# Nanobody substitutions against L-rhamnose mutarotase

Our target was bacterial L-rhamnose mutarotase: MERVCFTLHVKLDRLDEYVEDHKNVWSEVLEALTRSGWHNYSLFLNRKDGCLITYCEVDDFQKAMDAIAQEEASLRWQAKMVDYFVPVAGKKPADAFERFVEVFHLQ

Our starting nanobody, numbered sequentially along its chain, was: EVQLVESGGRLVRTGGSLRLSCAASGSSSGVHFLGWFRQAPGKEREVVALITFSGSLAWHADFVKGRFTISRDNAKNTVYLQMNSLKPEDTAVYYCAAINSFGVVDYWGQGTQVTVSS

Computed backbone of the complex, before any changes:
Amino acid sequence: MERVCFTLHVKLDRLDEYVEDHKNVWSEVLEALTRSGWHNYSLFLNRKDGCLITYCEVDDFQKAMDAIAQEEASLRWQAKMVDYFVPVAGKKPADAFERFVEVFHLQ
Amino acid sequence: EVQLVESGGRLVRTGGSLRLSCAASGSSSGVHFLGWFRQAPGKEREVVALITFSGSLAWHADFVKGRFTISRDNAKNTVYLQMNSLKPEDTAVYYCAAINSFGVVDYWGQGTQVTVSS
Repeated sequence: MERVCFTLHVKLDRLDEYVEDHKNVWSEVLEALTRSGWHNYSLFLNRKDGCLITYCEVDDFQKAMDAIAQEEASLRWQAKMVDYFVPVAGKKPADAFERFVEVFHLQ
Repeated sequence: EVQLVESGGRLVRTGGSLRLSCAASGSSSGVHFLGWFRQAPGKEREVVALITFSGSLAWHADFVKGRFTISRDNAKNTVYLQMNSLKPEDTAVYYCAAINSFGVVDYWGQGTQVTVSS
């Protein structure tokens, strides 16, 4: 079991649309995420700067990412999502988004 | 790290066809999708088509559906965009992109110019 936390950044002029799209995430996408081992998946948005804190619980994060990437519904959802994010010109795939180190957990 | 090099952009007439190529090199760790985007003058960059890294599933934007086809040759590590029935509104710089599973573009190519004349 891994608890995974990292950040993404939503374009400031697209915040309302991003929030609106997440009020009714397609059932196909929810099912695909569940089938792919994603649990307690939460997105927290700071509307002042567009910072999106992404949290999930998985048994193996790489396997969970590989599994969801094979779902047709996920591909369609990602096509809708790609325009919301601030472009990143990163050259290190392993550092494409920085995963936070967990420093405390209370069960 | 992934490097992406596009080629094949040129001037074509309305109704014509063109195939763009994107050669990928380097480590593909964390890359789950490849895609074609375009940016017309004065407009924001927009997604045209996506394909899974394996080449097994593809998606096309509605404004190109039936005219453009994304494909991947895994042996050559190359992604193609076959563009048919071209219209002047398809004029743009076309970019290849490597995308993680959350829809964030990690790497962009330098772009290739497609110009469609009347």

Every structure and binding effect that follows was predicted by computation, and none was measured.

## Trial 1: T to F at position 52, N to T at 100, D to N at 106

Binder T52 and N100 only grazed target A69 and F97, respectively, while binder D106 rested against target A96. These substitutions were predicted to leave the nanobody less able to bind. The new F52 met target A69 and Q70, but little else changed, so the contacts did not explain the loss.

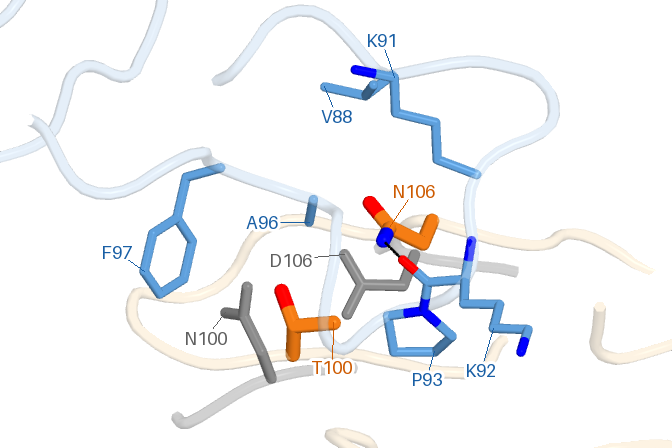
D to N at position 106 and N to T at 100 near target A96 and F97, with old side chains gray, new ones orange and target residues blue. Throughout, dashed lines are the polar contacts of just the one model drawn; some don't hold up in repeat predictions, and the text doesn't count them.

## Trial 2: F to Y at position 33

Binder F33 lay against target helix residues A69, L75 and Q78. On this prediction, tyrosine made binding stronger, and the variant became the running best. The ring kept its contacts and added a hydrogen bond to target S74, the likely source of the gain.

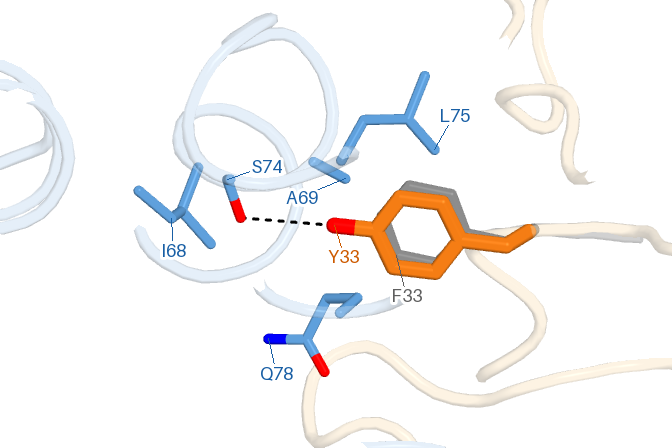
F to Y at position 33, with target A69, S74, L75 and Q78.

## Trial 3: L to T at position 57, F to D at 102

Binder L57 touched target E72, and binder F102 sat in a hydrophobic pocket of target F6, L8, W38, F61, M65 and F97. Built from the running best, this variant was computed to be a far weaker binder. Threonine added target L75, while aspartate lost target W38, F61 and M65. Burying a charge was probably costly, though the threonine may have shared the blame.

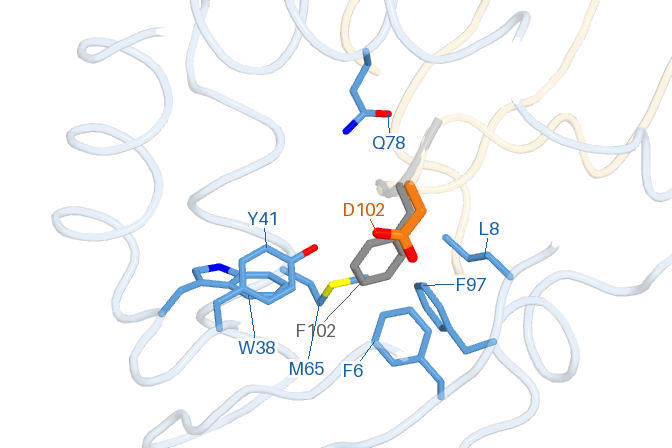
F to D at position 102, among target F6, W38, M65 and F97.

## Trial 4: L to V at position 57

Here binder L57, against target E72, changed alone. With valine, the modelled binder appeared to bind less tightly. Valine kept that contact and added target L75, so touching more residues was no guide. Perhaps branching close to the backbone fitted poorly.

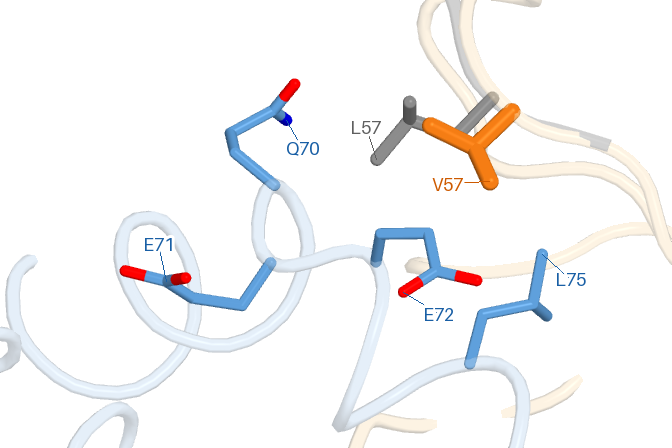
L to V at position 57, beside target E72 and L75.

## Trial 5: G to T at position 103

Binder G103 hydrogen-bonded through its backbone to target Q78. Predicted binding strength with threonine seemed about level with the running best, which stayed unchanged. The bond survived and the side chain reached target L8 and F85, apparently without net benefit.

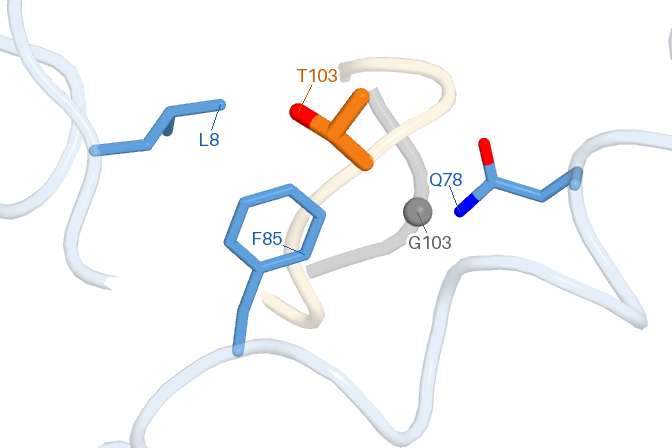
G to T at position 103, with target L8, Q78 and F85.

## Trial 6: S to T at position 54, W to L at 59, F to Y at 102

Binder S54 grazed target Q70, binder W59 covered target L75, R76 and A79, and binder F102 occupied the pocket. The variant was expected to be far less able to bind. Leucine lost target A79, tyrosine lost target W38, and hydrogen bonds from binder Y33 and S101 disappeared. Thinner helix coverage or a hydroxyl in the pocket could have been responsible.

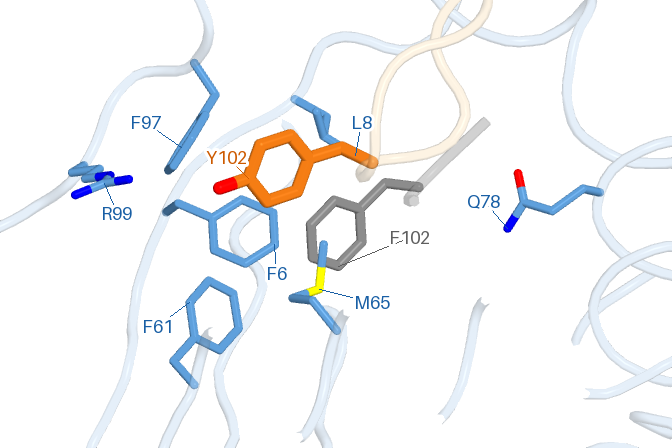
F to Y at position 102, among target F6, F61, M65 and F97.

## Trial 7: Y to K at position 33

Recall that binder Y33 touched target A69, L75 and Q78 and bonded to target S74. Lysine, on this prediction, made binding weaker. It bonded to target Q78 but lost A69 and S74, and neighbouring binder H32 lost its bond to target D66. The ring may have helped seat this loop.

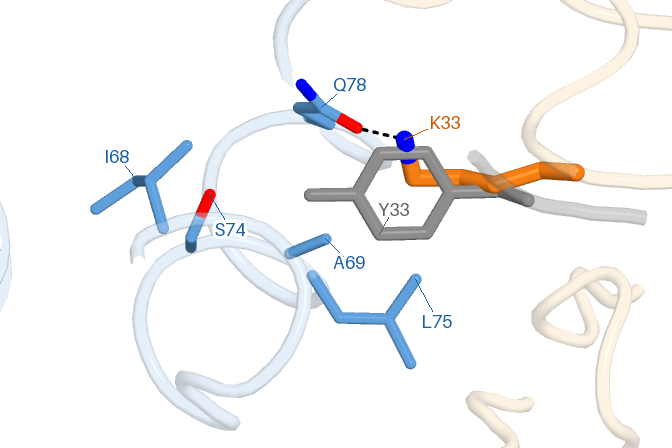
Y to K at position 33, near target A69, S74 and Q78.

## Trial 8: L to F at position 50, G to K at 103

Binder L50 met target L75 and A79, and binder G103 bonded to target Q78. This variant of the running best was predicted to be much the weaker binder. Phenylalanine added target Q78 and V82, lysine reached target L8 and F85, and binder S101 lost its backbone bond. Crowding and a charge against hydrophobic residues were both plausible causes.

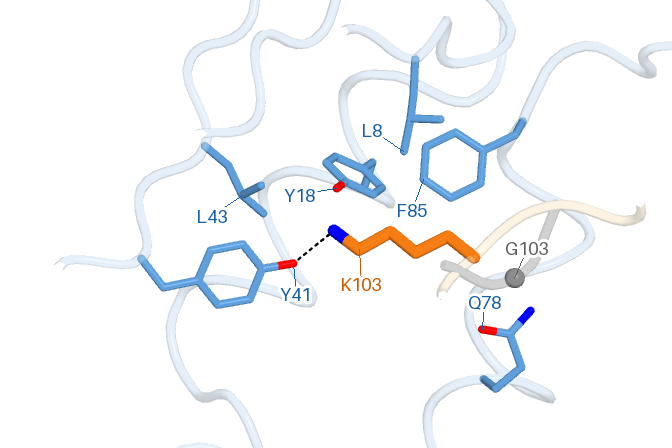
G to K at position 103, near target L8, Q78 and F85.

## Trial 9: S to Y at position 56, D to L at 106

Binder S56 brushed target Q70, and binder D106 now leaned on target P93. With both substitutions, the modelled binder appeared to bind more tightly, and both were carried forward. Tyrosine made no lasting contact, while leucine settled against target A96. Trading a charge for a nonpolar side chain may have helped, but neither change was tested alone.

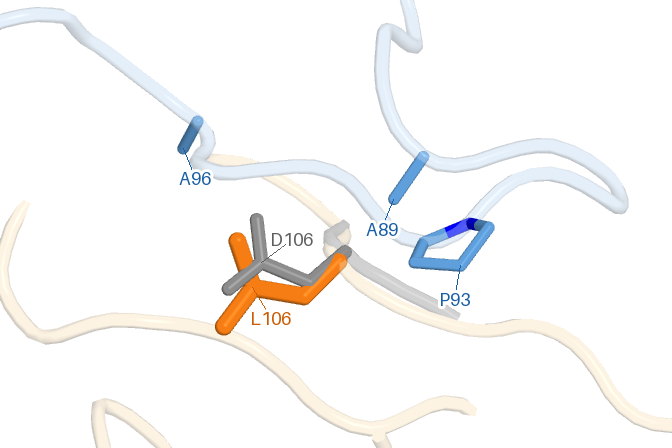
D to L at position 106, with target A89, P93 and A96.

## Trial 10: Y to R at position 33

Binder Y33 still lay on target A69, L75 and Q78, bonded to target S74. Predicted binding strength with arginine seemed far lower than for the running best. Arginine hydrogen-bonded to target S74 and Q78 and the backbone of I68 and A69, yet binder G103 lost its own bond. The new bonds probably could not repay burying a charge and losing the ring.

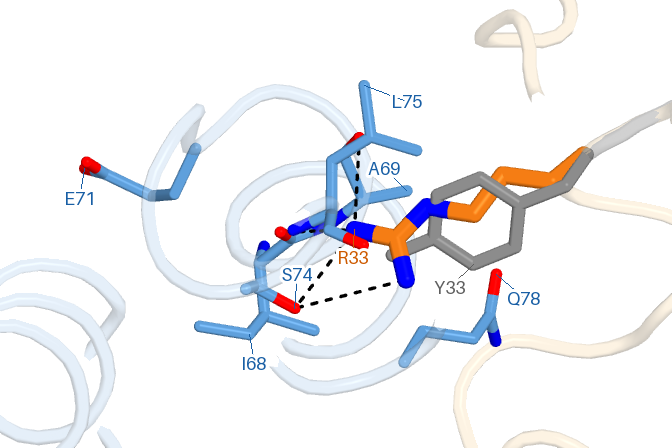
Y to R at position 33, among target I68, A69, S74 and Q78.

## Trial 11: L to V at position 50, G to V at 103

Again, binder L50 touched target L75 and A79, and binder G103 bonded to target Q78. The two valines were predicted to leave the nanobody far less able to bind. Binder V50 lost target A79, while binder V103 pressed on target Q78, V82 and F85 without the backbone bond. Shortening one side chain and enlarging another may have unseated the helix contact.

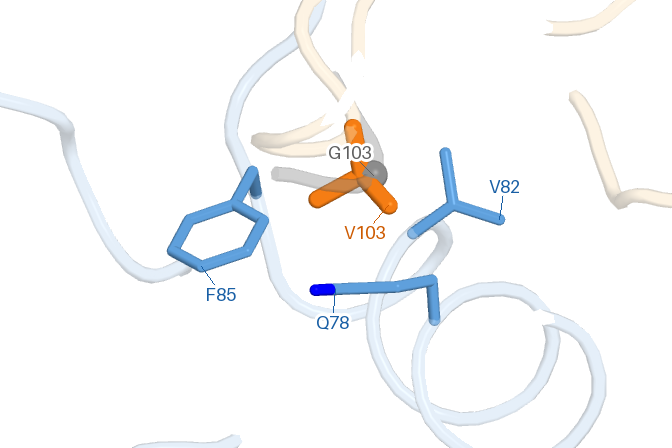
G to V at position 103, with target Q78, V82 and F85.

## Trial 12: A to F at position 58, W to M at 59, F to W at 102

Binder A58 skimmed target L75, while binder W59 covered the helix and F102 filled the pocket. On this prediction, the substitutions made binding weaker. Phenylalanine gained nothing, methionine lost target R76, and tryptophan exchanged target L8 and F61 for target Y41 and T54. Binder Y33 and S101 lost hydrogen bonds, suggesting a disturbed fit.

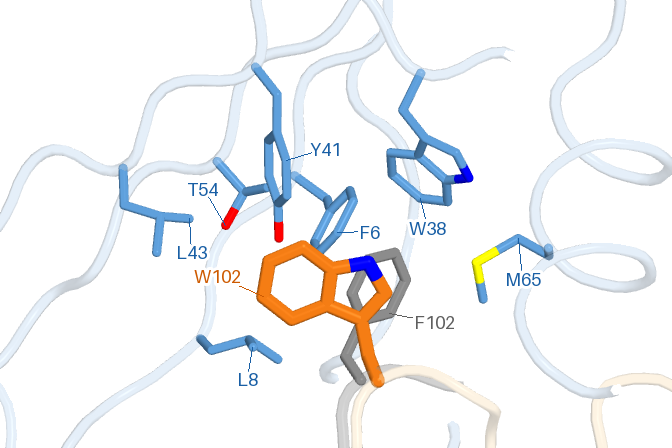
F to W at position 102, among target F6, W38, Y41 and T54.

## Trial 13: L to H at position 57, F to N at 102

Binder L57 rested on target E72, and binder F102 spanned the pocket. The variant was computed to be neither clearly stronger nor weaker, and was not kept. Histidine retained its contact, but asparagine held only target F6 and F97. A new salt bridge from binder E44 to target K11 and a bond from binder S101 to the target M65 backbone may have compensated.

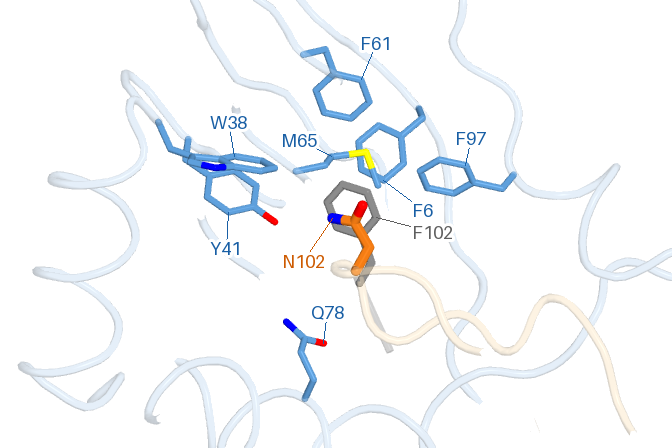
F to N at position 102, near target F6, M65 and F97.

## Trial 14: W to V at position 59, F to Q at 102, L to D at 106

Binder W59 lay along the helix, F102 in the pocket and L106 against target A96. Computed binding strength seemed far lower than for the running best. Valine lost target A79, glutamine lost target W38, F61 and M65, and aspartate made only glancing contacts. Hydrophobic losses at all three sites probably added up.

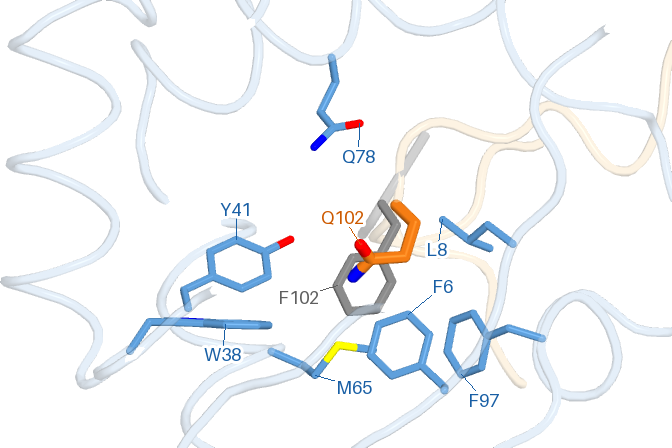
F to Q at position 102, among target F6, L8, W38 and F97.

## Trial 15: S to M at position 54, F to L at 102, L to Y at 106

Binder S54 had no stable contact, F102 filled the pocket, and L106 touched target A96. With these substitutions, the modelled binder appeared to bind more tightly and became the running best.

Methionine stayed unengaged, leucine kept target F6, W38 and M65, and binder Y33 lost its hydrogen bond. But notice binder Y106: it lay along target K91, K92, P93 and A96, with a backbone bond to target G90. Binder E1 and V2 also engaged target K91. This wider contact plausibly helped, although no substitution was isolated.

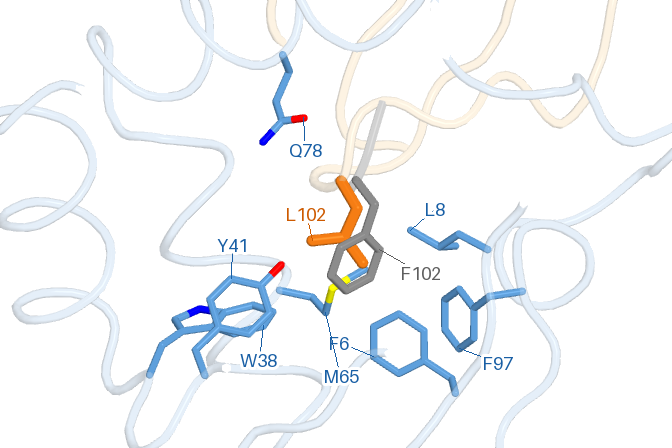
F to L at position 102, with target F6, W38 and M65.

## Trial 16: L to F at position 50, L to T at 57, V to L at 105

Binder L50 met target L75 and A79, binder L57 met target E72, and binder V105 paired backbones with target V88. The variant was expected to be less able to bind. Phenylalanine added target Q78 and V82, threonine target L75, and leucine target P87. These gains did not explain the result, though the first two substitutions had appeared in earlier predicted losses.

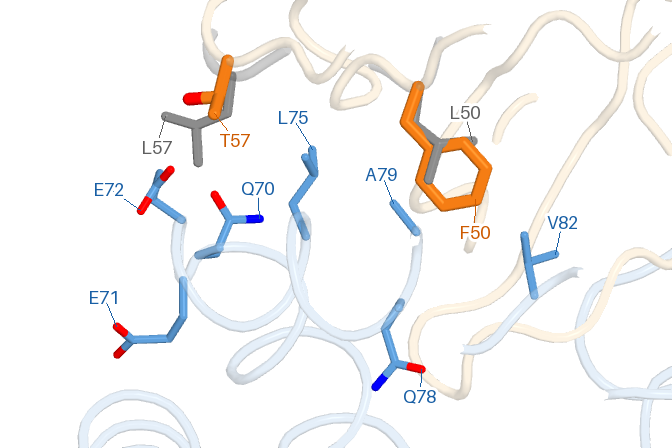
L to F at position 50 and L to T at 57, near target E72, L75, A79 and V82.

## Trial 17: V to I at position 104

Binder V104 nestled among target L8, F85 and A96. On this prediction, isoleucine made binding little different, and valine stayed. The contacts were unchanged, suggesting room for an extra carbon but no reward.

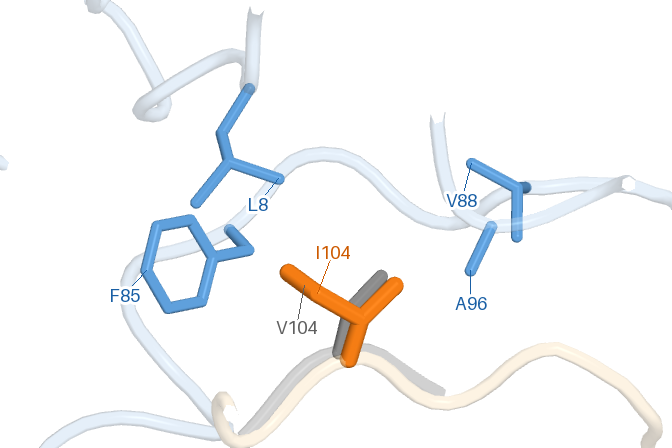
V to I at position 104, with target L8, F85 and A96.

## Trial 18: L to D at position 57, Y to E at 106

Binder L57 touched target E72, and binder Y106 lay along target G90 to P93 and A96. With two acidic replacements, the modelled binder appeared to bind less tightly. Glutamate only skimmed the surface despite nearby target lysines, and binder E1 and V2 released target K91. Losing the ring probably hurt, as might placing aspartate against the like-charged target E72.

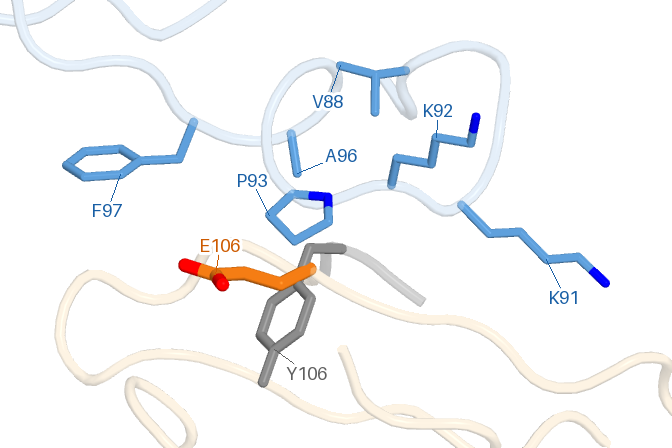
Y to E at position 106, near target K91, K92, P93 and A96.

## Trial 19: H to Y at position 32, L to Q at 57, W to Y at 59

Binder H32 touched target M65 and A69 and bonded to D66. Binder L57 met target E72, and binder W59 covered target L75, R76 and A79. Predicted binding strength seemed far lower than for the running best. The replacements kept those partners, and binder Y32 added a bond to target Q62. However, binder V2 and S101 each lost a hydrogen bond and binder N100 left target M65, hinting at a wider shift.

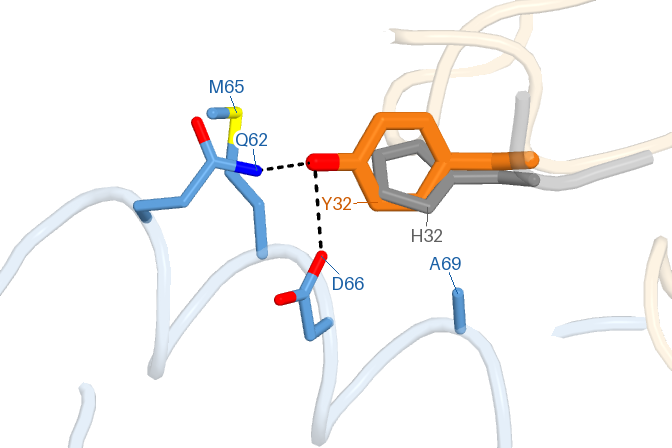
H to Y at position 32, with target Q62, M65, D66 and A69.

## The substitutions carried forward

The overall best design was: EVQLVESGGRLVRTGGSLRLSCAASGSSSGVHYLGWFRQAPGKEREVVALITFMGYLAWHADFVKGRFTISRDNAKNTVYLQMNSLKPEDTAVYYCAAINSLGVVYYWGQGTQVTVSS

It carried F to Y at position 33, S to M at 54, S to Y at 56, F to L at 102 and D to Y at 106. It was predicted to bind far better than the start, with a confidently modelled interface.

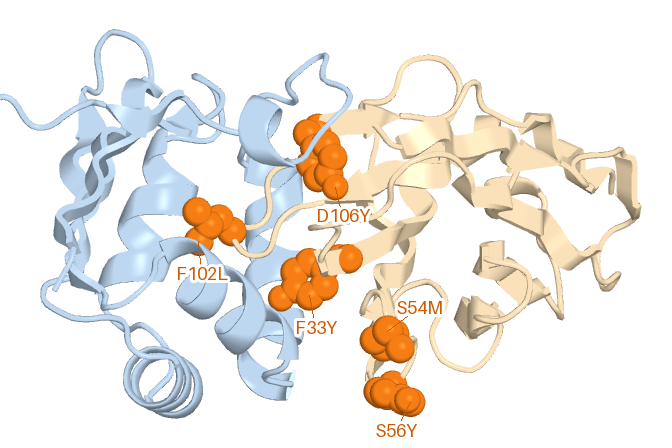
The final complex, with the target pale blue, the binder pale orange and side chains that differ from the start as orange spheres.

So what did this target want? Along its helical face, the predictions favored tyrosine at binder position 33, alongside the original H32, L50, L57 and W59. In the pocket, they favored leucine or phenylalanine at 102, although asparagine was tolerated in one combination. Beyond it, they favored glycine or threonine at 103 with a backbone bond to target Q78, valine or isoleucine at 104, and tyrosine at 106 against the target loop around K91. Binder M54 and Y56 came along without steady contacts.

The predictions disfavored positive charge at binder position 33 and valine at 57. Less certainly, since these came in combinations, they disfavored replacing L50 or W59, lysine or valine at 103, and acidic side chains at 102 or 106. Extra contacts alone were a poor guide, especially when existing backbone hydrogen bonds were lost.